Minibinder variants against enamine deaminase RidA

The target is enamine deaminase RidA: MSDGNGNSSGVERINPPHLAPPTGFSHAVRTTAPGTLVFLAGQTALDSTGRIVGDGIVEQFERALGNLLEVAASAGAGPSDLTKLTVFAVDVADYRHHAKELGRVWKRLVGSDFPAMAVIGASRLWDEEALVEIDGIAVVR

The starting minibinder, which is the first reference: GLEKDLKELKKILENYPGVLRYYIRIFALSSKLVKVFVFIDENAPDKEKLKKKVEKEVKKVEKKHPEWEFKIGFLEQR

The two are predicted to dock like this:
Amino acid sequence: MSDGNGNSSGVERINPPHLAPPTGFSHAVRTTAPGTLVFLAGQTALDSTGRIVGDGIVEQFERALGNLLEVAASAGAGPSDLTKLTVFAVDVADYRHHAKELGRVWKRLVGSDFPAMAVIGASRLWDEEALVEIDGIAVVR
Amino acid sequence: GLEKDLKELKKILENYPGVLRYYIRIFALSSKLVKVFVFIDENAPDKEKLKKKVEKEVKKVEKKHPEWEFKIGFLEQR
Repeated sequence: MSDGNGNSSGVERINPPHLAPPTGFSHAVRTTAPGTLVFLAGQTALDSTGRIVGDGIVEQFERALGNLLEVAASAGAGPSDLTKLTVFAVDVADYRHHAKELGRVWKRLVGSDFPAMAVIGASRLWDEEALVEIDGIAVVR
Repeated sequence: GLEKDLKELKKILENYPGVLRYYIRIFALSSKLVKVFVFIDENAPDKEKLKKKVEKEVKKVEKKHPEWEFKIGFLEQR
């Protein structure tokens, strides 16, 4: 029972057929077995010295998502255990412009499993250099 | 290519008793880095031997791809 892009049971991805087909997210994620909730603090493209790295939103997204996944792994959660994510972007138009590249980053870091997701514009993030921040919830079994 | 070899690595890991889960992250933009994270059954016999077997398989892939850095992490889990 391994899950490095192979699934284990415990979550159900629900996409009603009469809604628009999801692109890069699930409409809902439901847990199907008892589990422990993990609340993941928002992550930006901080390196180990506390500096934001990456020249643009795609590089910063790669690092921020990587940081989020590292936090999740430390709590025993793999990428398929993510149930809900929120992406905060300073420039949503920039985010949308790079949707294909962001999707490739997602595939390389997470794979094909999508949490319930929203992308929300923020006028500014805590670190002025941050272009994107990602928080979330996972369920560990 | 790298993706083909990582696909084969996934198949190998799926057949190791005591490997509960794994995931492979490919950082292609800010660096050329592959991170492999493996969840080990805390009750598995000879966990250190299992970890070394996994490390050996990851190293085989790394040697084929010298422009990529590989890192591996483990977490023991019920």

All structures and outcomes here come from comparing computed models, and none has been measured.

I26E changes a residue in the binder's first strand that lies against target R108 and pairs with it through a backbone hydrogen bond. The mutation is predicted to destabilize the complex. The variant cannot be placed reliably, so its contacts are unknown, but isoleucine may support the strand better than glutamate does.

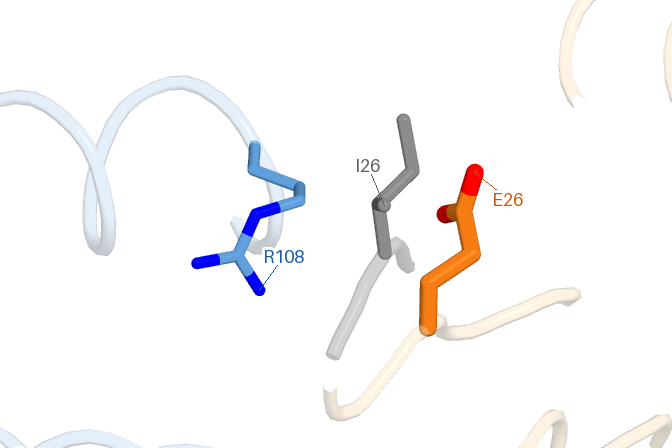
I26E beside target R108, with the old side chain in gray, the new one in orange and target residues in blue. Each close-up shows one of several predicted models, with close polar atoms joined by dashes; the text goes by what most predictions agree on, which may be fewer bonds.

R25S shortens a first-strand arginine that forms a salt bridge with target E70, hydrogen-bonds to the G66 backbone and touches L69 and L109. Predicted affinity is much higher, and this variant becomes the reference. The serine rests on target L109 and hydrogen-bonds to its backbone, while binder K10 and Y22 gain contacts near the target's N terminus. A small side chain probably lets the strand settle more comfortably against L109.

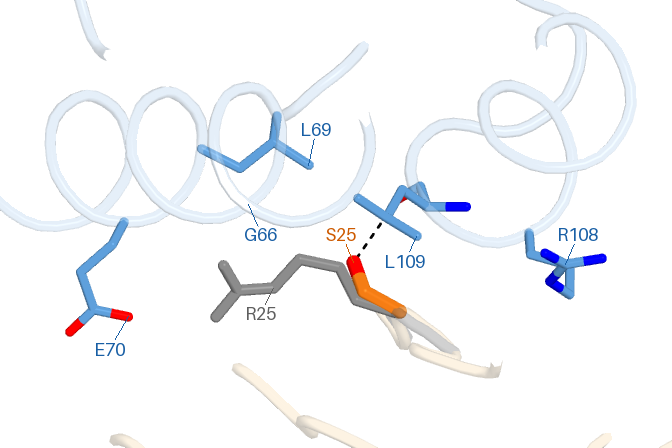
R25S among target G66, L69, E70, R108 and L109.

K10N/Y23V alters a first-helix lysine that bonds to the backbone of target G4 and a first-strand tyrosine that lies on target N5, G78 and P79. The pair is predicted to destabilize the complex greatly. No dependable binding mode emerges. Losing the tyrosine's broad surface is a plausible cause, though the mutations are not tested separately.

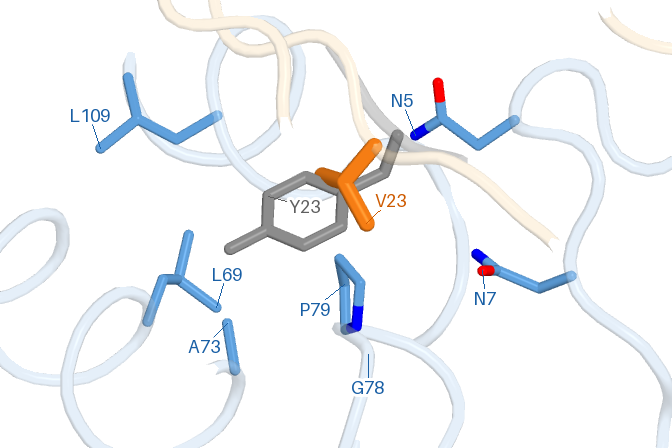
Y23V laid onto the reference pose, with target N5, N7, L69, A73, G78, P79 and L109.

R21H/L29N replaces a first-strand arginine that bonds to target D81 and the G76 backbone, and a leucine in the following loop that covers target V58, E59 and E62. Predicted affinity is lower. The binder docks differently, with H21 hydrogen-bonded to target E70 and N29 making no lasting contact. The lost salt bridge, the lost nonpolar packing or both could be responsible.

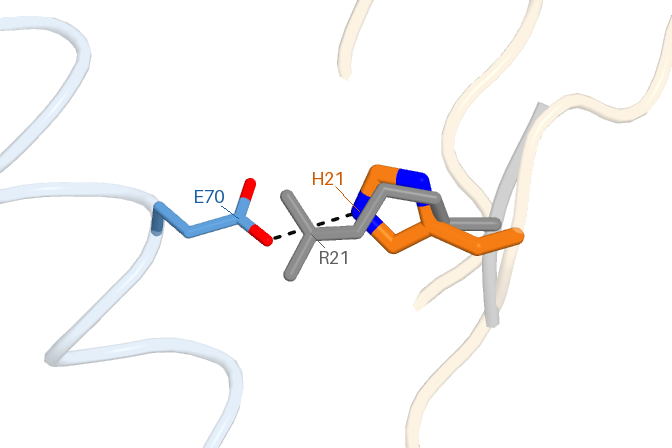
R21H near target E70, with the old binder laid onto the new pose.

K35F puts an aromatic ring in the second strand, where lysine forms a salt bridge with target E70. Predicted affinity falls steeply, and the binder's placement becomes uncertain. Phenylalanine cannot pair with a carboxylate, which suggests that the positive charge matters here.

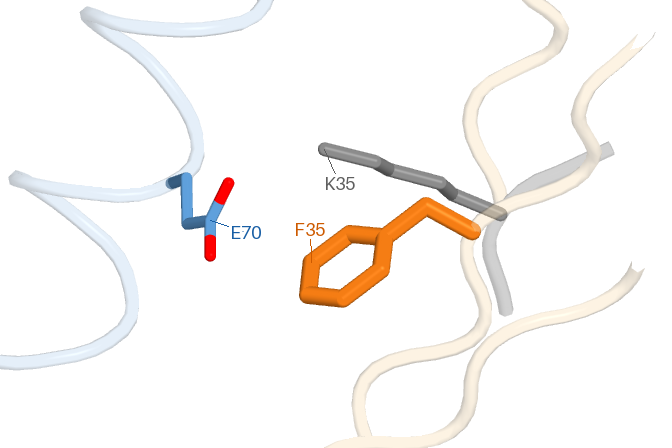
K35F beside target E70.

A28V/L75Y enlarges a loop alanine, which touches target R108 and bonds through its backbone to E62, and a third-strand leucine that only grazes target A73, S74 and G76. Together they are predicted to stabilize the complex greatly, and both enter the reference. V28 keeps the alanine's contacts, while Y75 hydrogen-bonds to target E70 and lies across A73 and S74. Binder F37 and F39 extend their packing, and the recently gained N-terminal contacts disappear. The tyrosine's reach along the target helix offers an explanation, but valine may contribute too.

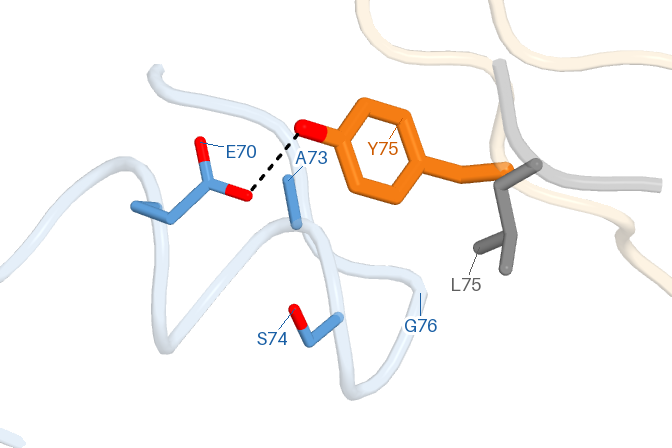
L75Y with target E70, A73, S74 and G76.

Y23W enlarges the first-strand ring that now sits on target G78 and P79 and hydrogen-bonds to S80. Predicted affinity is essentially unchanged, so the reference keeps tyrosine. Tryptophan retains the packing and reaches target A73, but lacks the S80 bond, and binder R21 loses its bond to target G76. The gains and losses may cancel.

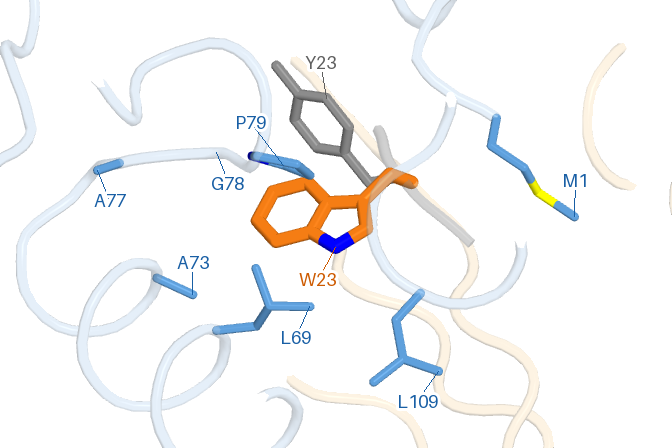
Y23W with nearby target residues, including A73, G78 and P79.

Y23A/F39H removes that same ring and changes a second-strand phenylalanine spanning target A73, G76, A77 and G78. The modelled complex is far less stable. A23 reaches only target P79, and H39 only A73 and G76. Small target residues leave their backbone accessible to broad rings, and the pair probably gives up too much of this coverage.

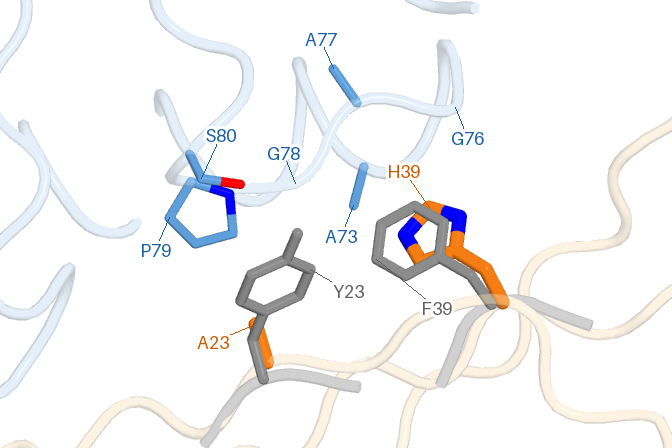
Y23A/F39H with target A73, G76, A77, G78, P79 and S80.

F39V/Y75F shrinks the phenylalanine over the target's G76 loop and removes the binder hydroxyl that bonds to target E70. Predicted affinity is much lower. With no trustworthy pose, the cost cannot be divided between reduced packing and the missing hydrogen bond.

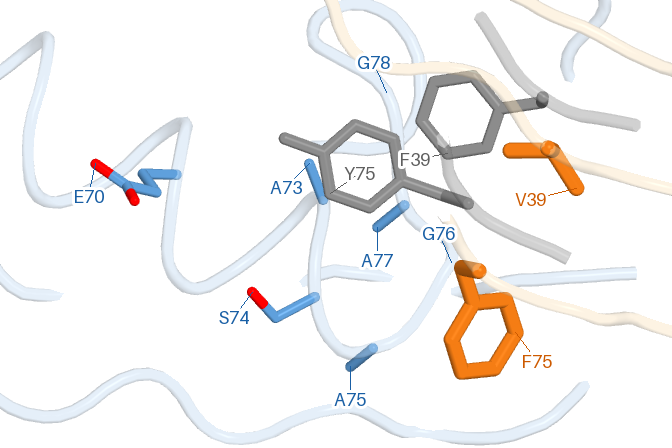
F39V/Y75F with target E70 and the stretch from A73 to G78.

L20A/F27P changes two first-strand residues: leucine has no persistent target contact, while phenylalanine lies on target E62, G66 and L109. The variant is predicted to destabilize the complex. A20 stays out of contact, P27 misses target G66, and binder S30 loses a hydrogen bond to target E62. Proline may cover less surface and distort the strand, although an effect of L20A on the fold is also possible.

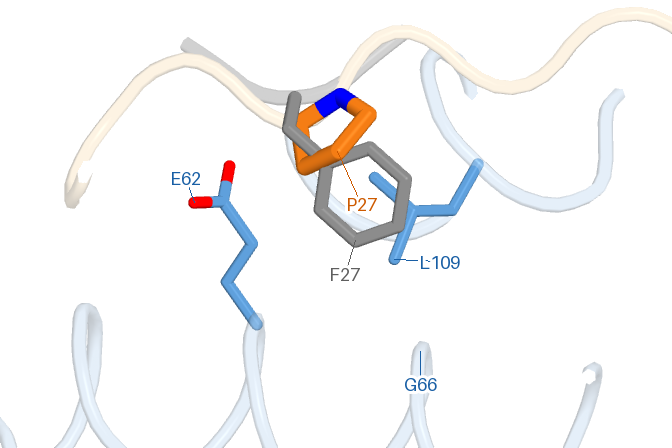
F27P with target E62, G66 and L109.

L20T/Y75T puts threonine in place of the same leucine and of the third-strand tyrosine that engages target E70, A73 and S74. A large drop in predicted affinity follows. T20 forms no stable contact, and T75 touches target A73 and bonds to its backbone but misses E70 and S74. Threonine seems too short for the tyrosine's role, though position 20 may share the blame.

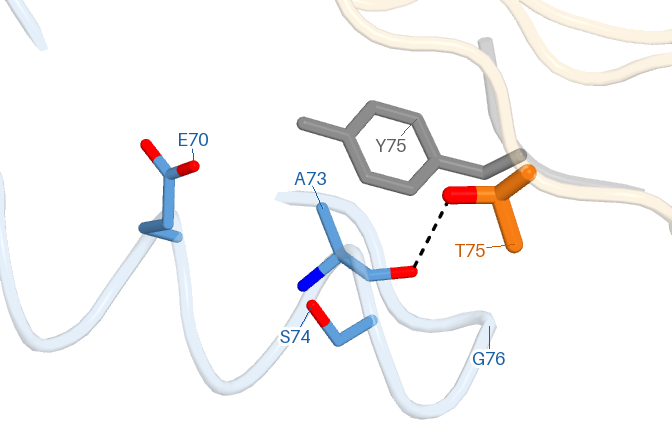
Y75T with target E70, A73, S74 and G76.

Y23I/Q77Y replaces the tyrosine on target G78, P79 and S80, along with a third-strand glutamine bonded to the backbone of target G76. This is predicted to destabilize the complex severely. Y77 bonds to the backbone of target A73, S74 and G76, but I23 misses G78 and S80. Binder S25 also leaves target L109, and I26 loses its backbone pairing with target R108, although another hydrogen bond forms there. The new bonds apparently do not make up for a poorly seated first strand.

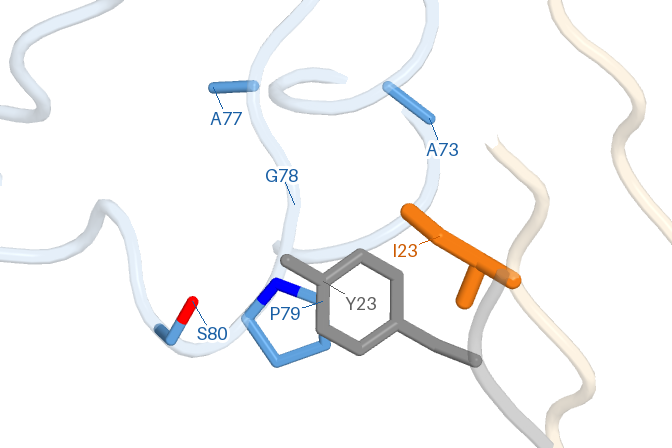
Y23I with target A73, A77, G78, P79 and S80.

V28P changes the loop valine that touches target R108 and bonds through its backbone to E62. Predicted affinity is far lower. Proline still touches R108, but has no amide hydrogen to offer E62. Binder I26 loses its backbone pairing and L29 leaves target V58 and E59, suggesting that the disruption spreads to both sides.

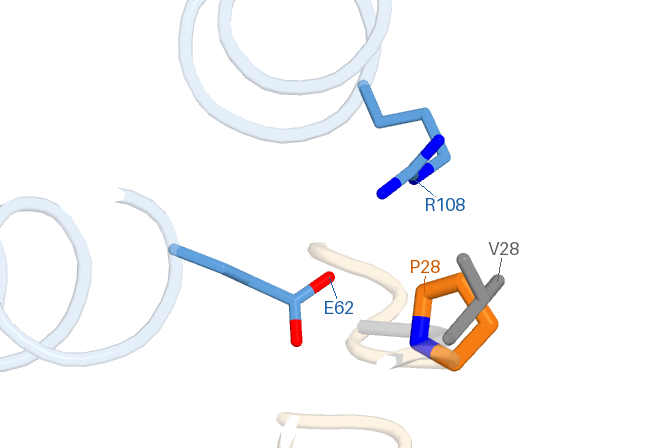
V28P with target E62 and R108.

E14Y changes a first-helix glutamate with no regular partner on the target. The predicted stability of the complex is about the same, and the mutation is not kept. Tyrosine finds no lasting partner either, so this position probably lies outside the working interface.

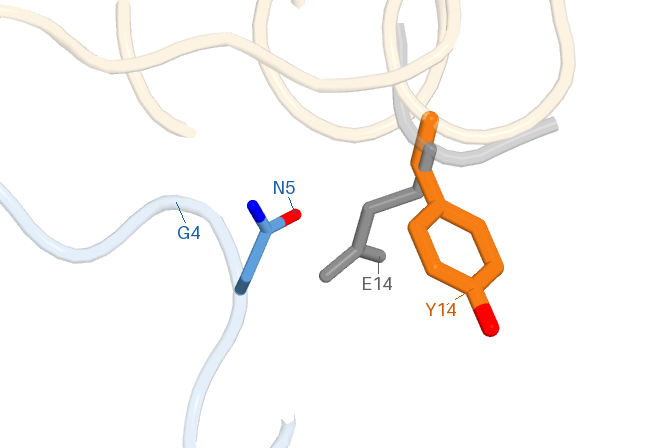
E14Y with target G4 and N5.

S30G strips the side chain from a loop serine that bonds to target E62 through both its hydroxyl and its backbone. The result is lower predicted affinity. Glycine merely brushes target E59. The lost bonds, perhaps with a more flexible loop, are the likely cause.

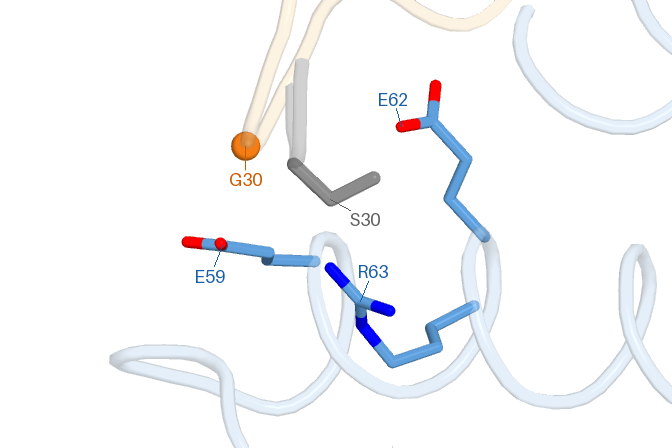
S30G with target E59, E62 and R63.

Y22V/Q77S trims a first-strand tyrosine touching target G4 and the glutamine bonded to the backbone of target G76. The pair is predicted to stabilize the complex and is carried into the reference. V22 has no sustained contact and S77 only skims G76, while binder S30 gains packing against target E59. These contacts do not readily explain the improvement, and neither mutation can be credited alone.

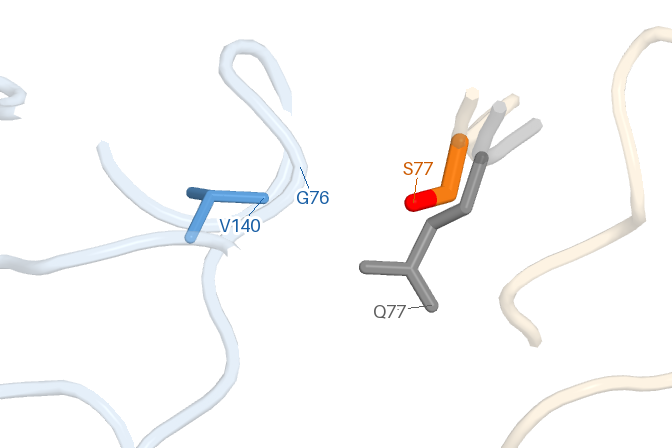
Q77S with target G76 and V140.

F39S removes the second-strand ring covering target A73, G76, A77 and G78. Predicted affinity drops sharply. Serine has no consistent contact and the binder shifts, so that Y23 trades its bond to target S80 for other contacts nearby and S25 leaves target L109. The phenylalanine appears to position the binder as well as bury surface.

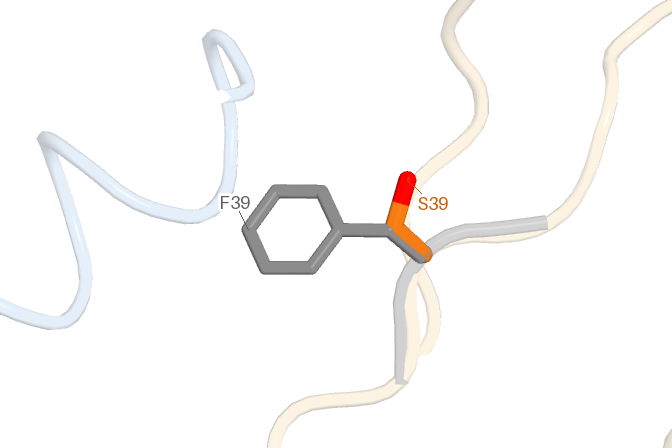
F39S, with the old binder laid onto the new pose.

I26D/F37H changes the isoleucine paired with target R108 and a second-strand phenylalanine resting on target L69 and A73. Strong destabilization is predicted. D26 keeps the R108 contacts, while H37 retains A73 and bonds to E70 but loses L69. Binder Y75 also stops packing against target E70. Reduced nonpolar contact or aspartate's poor fit in strands could account for the result.

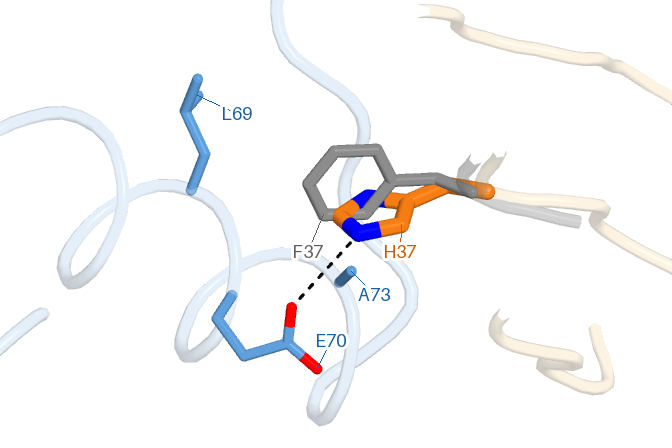
F37H with target L69, E70 and A73.

S25E lengthens the first-strand serine that bonds to the backbone of target L109 and gives it a negative charge. Predicted affinity is much lower. Glutamate touches target L69 and L109 without that bond, and binder F37 loses its contact with L69. Since arginine also fares much worse than serine, the site seems to suit a short side chain over a long one of either charge.

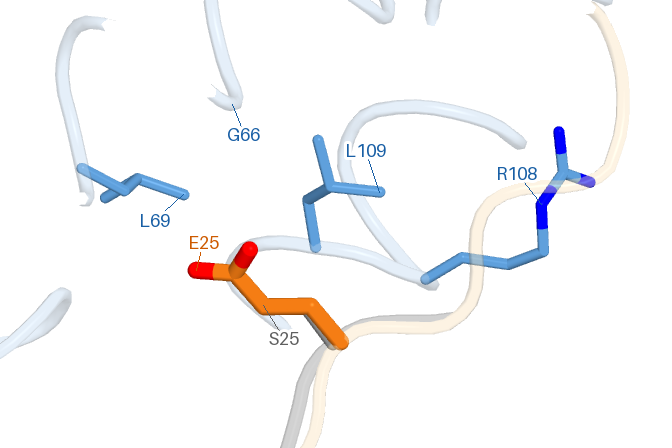
S25E with target G66, L69, R108 and L109.

The best design overall is Y22V/R25S/A28V/L75Y/Q77S, with much higher predicted affinity than the start: GLEKDLKELKKILENYPGVLRVYISIFVLSSKLVKVFVFIDENAPDKEKLKKKVEKEVKKVEKKHPEWEFKIGFYESR

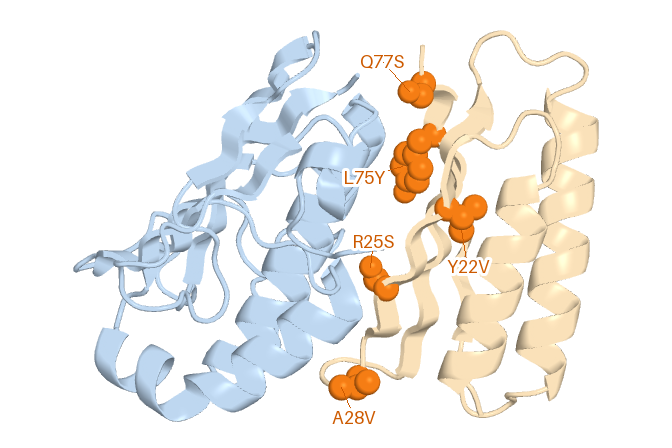
The final complex, with the target in pale blue, the binder in pale orange and side chains that differ from the start as orange spheres.

The predictions favor a binder whose first strand lies close against target R108 and L109, with a small hydrogen-bonding serine at 25, isoleucine at 26 and phenylalanine at 27. In the following loop, binder V28, L29 and S30 offer their backbone to target E62, with leucine adding nonpolar packing and serine a hydroxyl. Aromatic rings at binder 23, 37 and 39 cover the target surface from L69 to P79, and either tyrosine or tryptophan serves at 23. Target E70 is best met by lysine at 35 and tyrosine at 75. Support for several of these preferences comes only from paired mutations.

The predictions disfavor long charged side chains at binder 25, acids at 26, proline at 27 or 28, glycine at 30, loss of the lysine at 35, and smaller or more polar replacements for the interface rings. Contacts with the target's N-terminal tail appear dispensable, and extra hydrogen bonds are not expected to help when they come with a displaced first strand.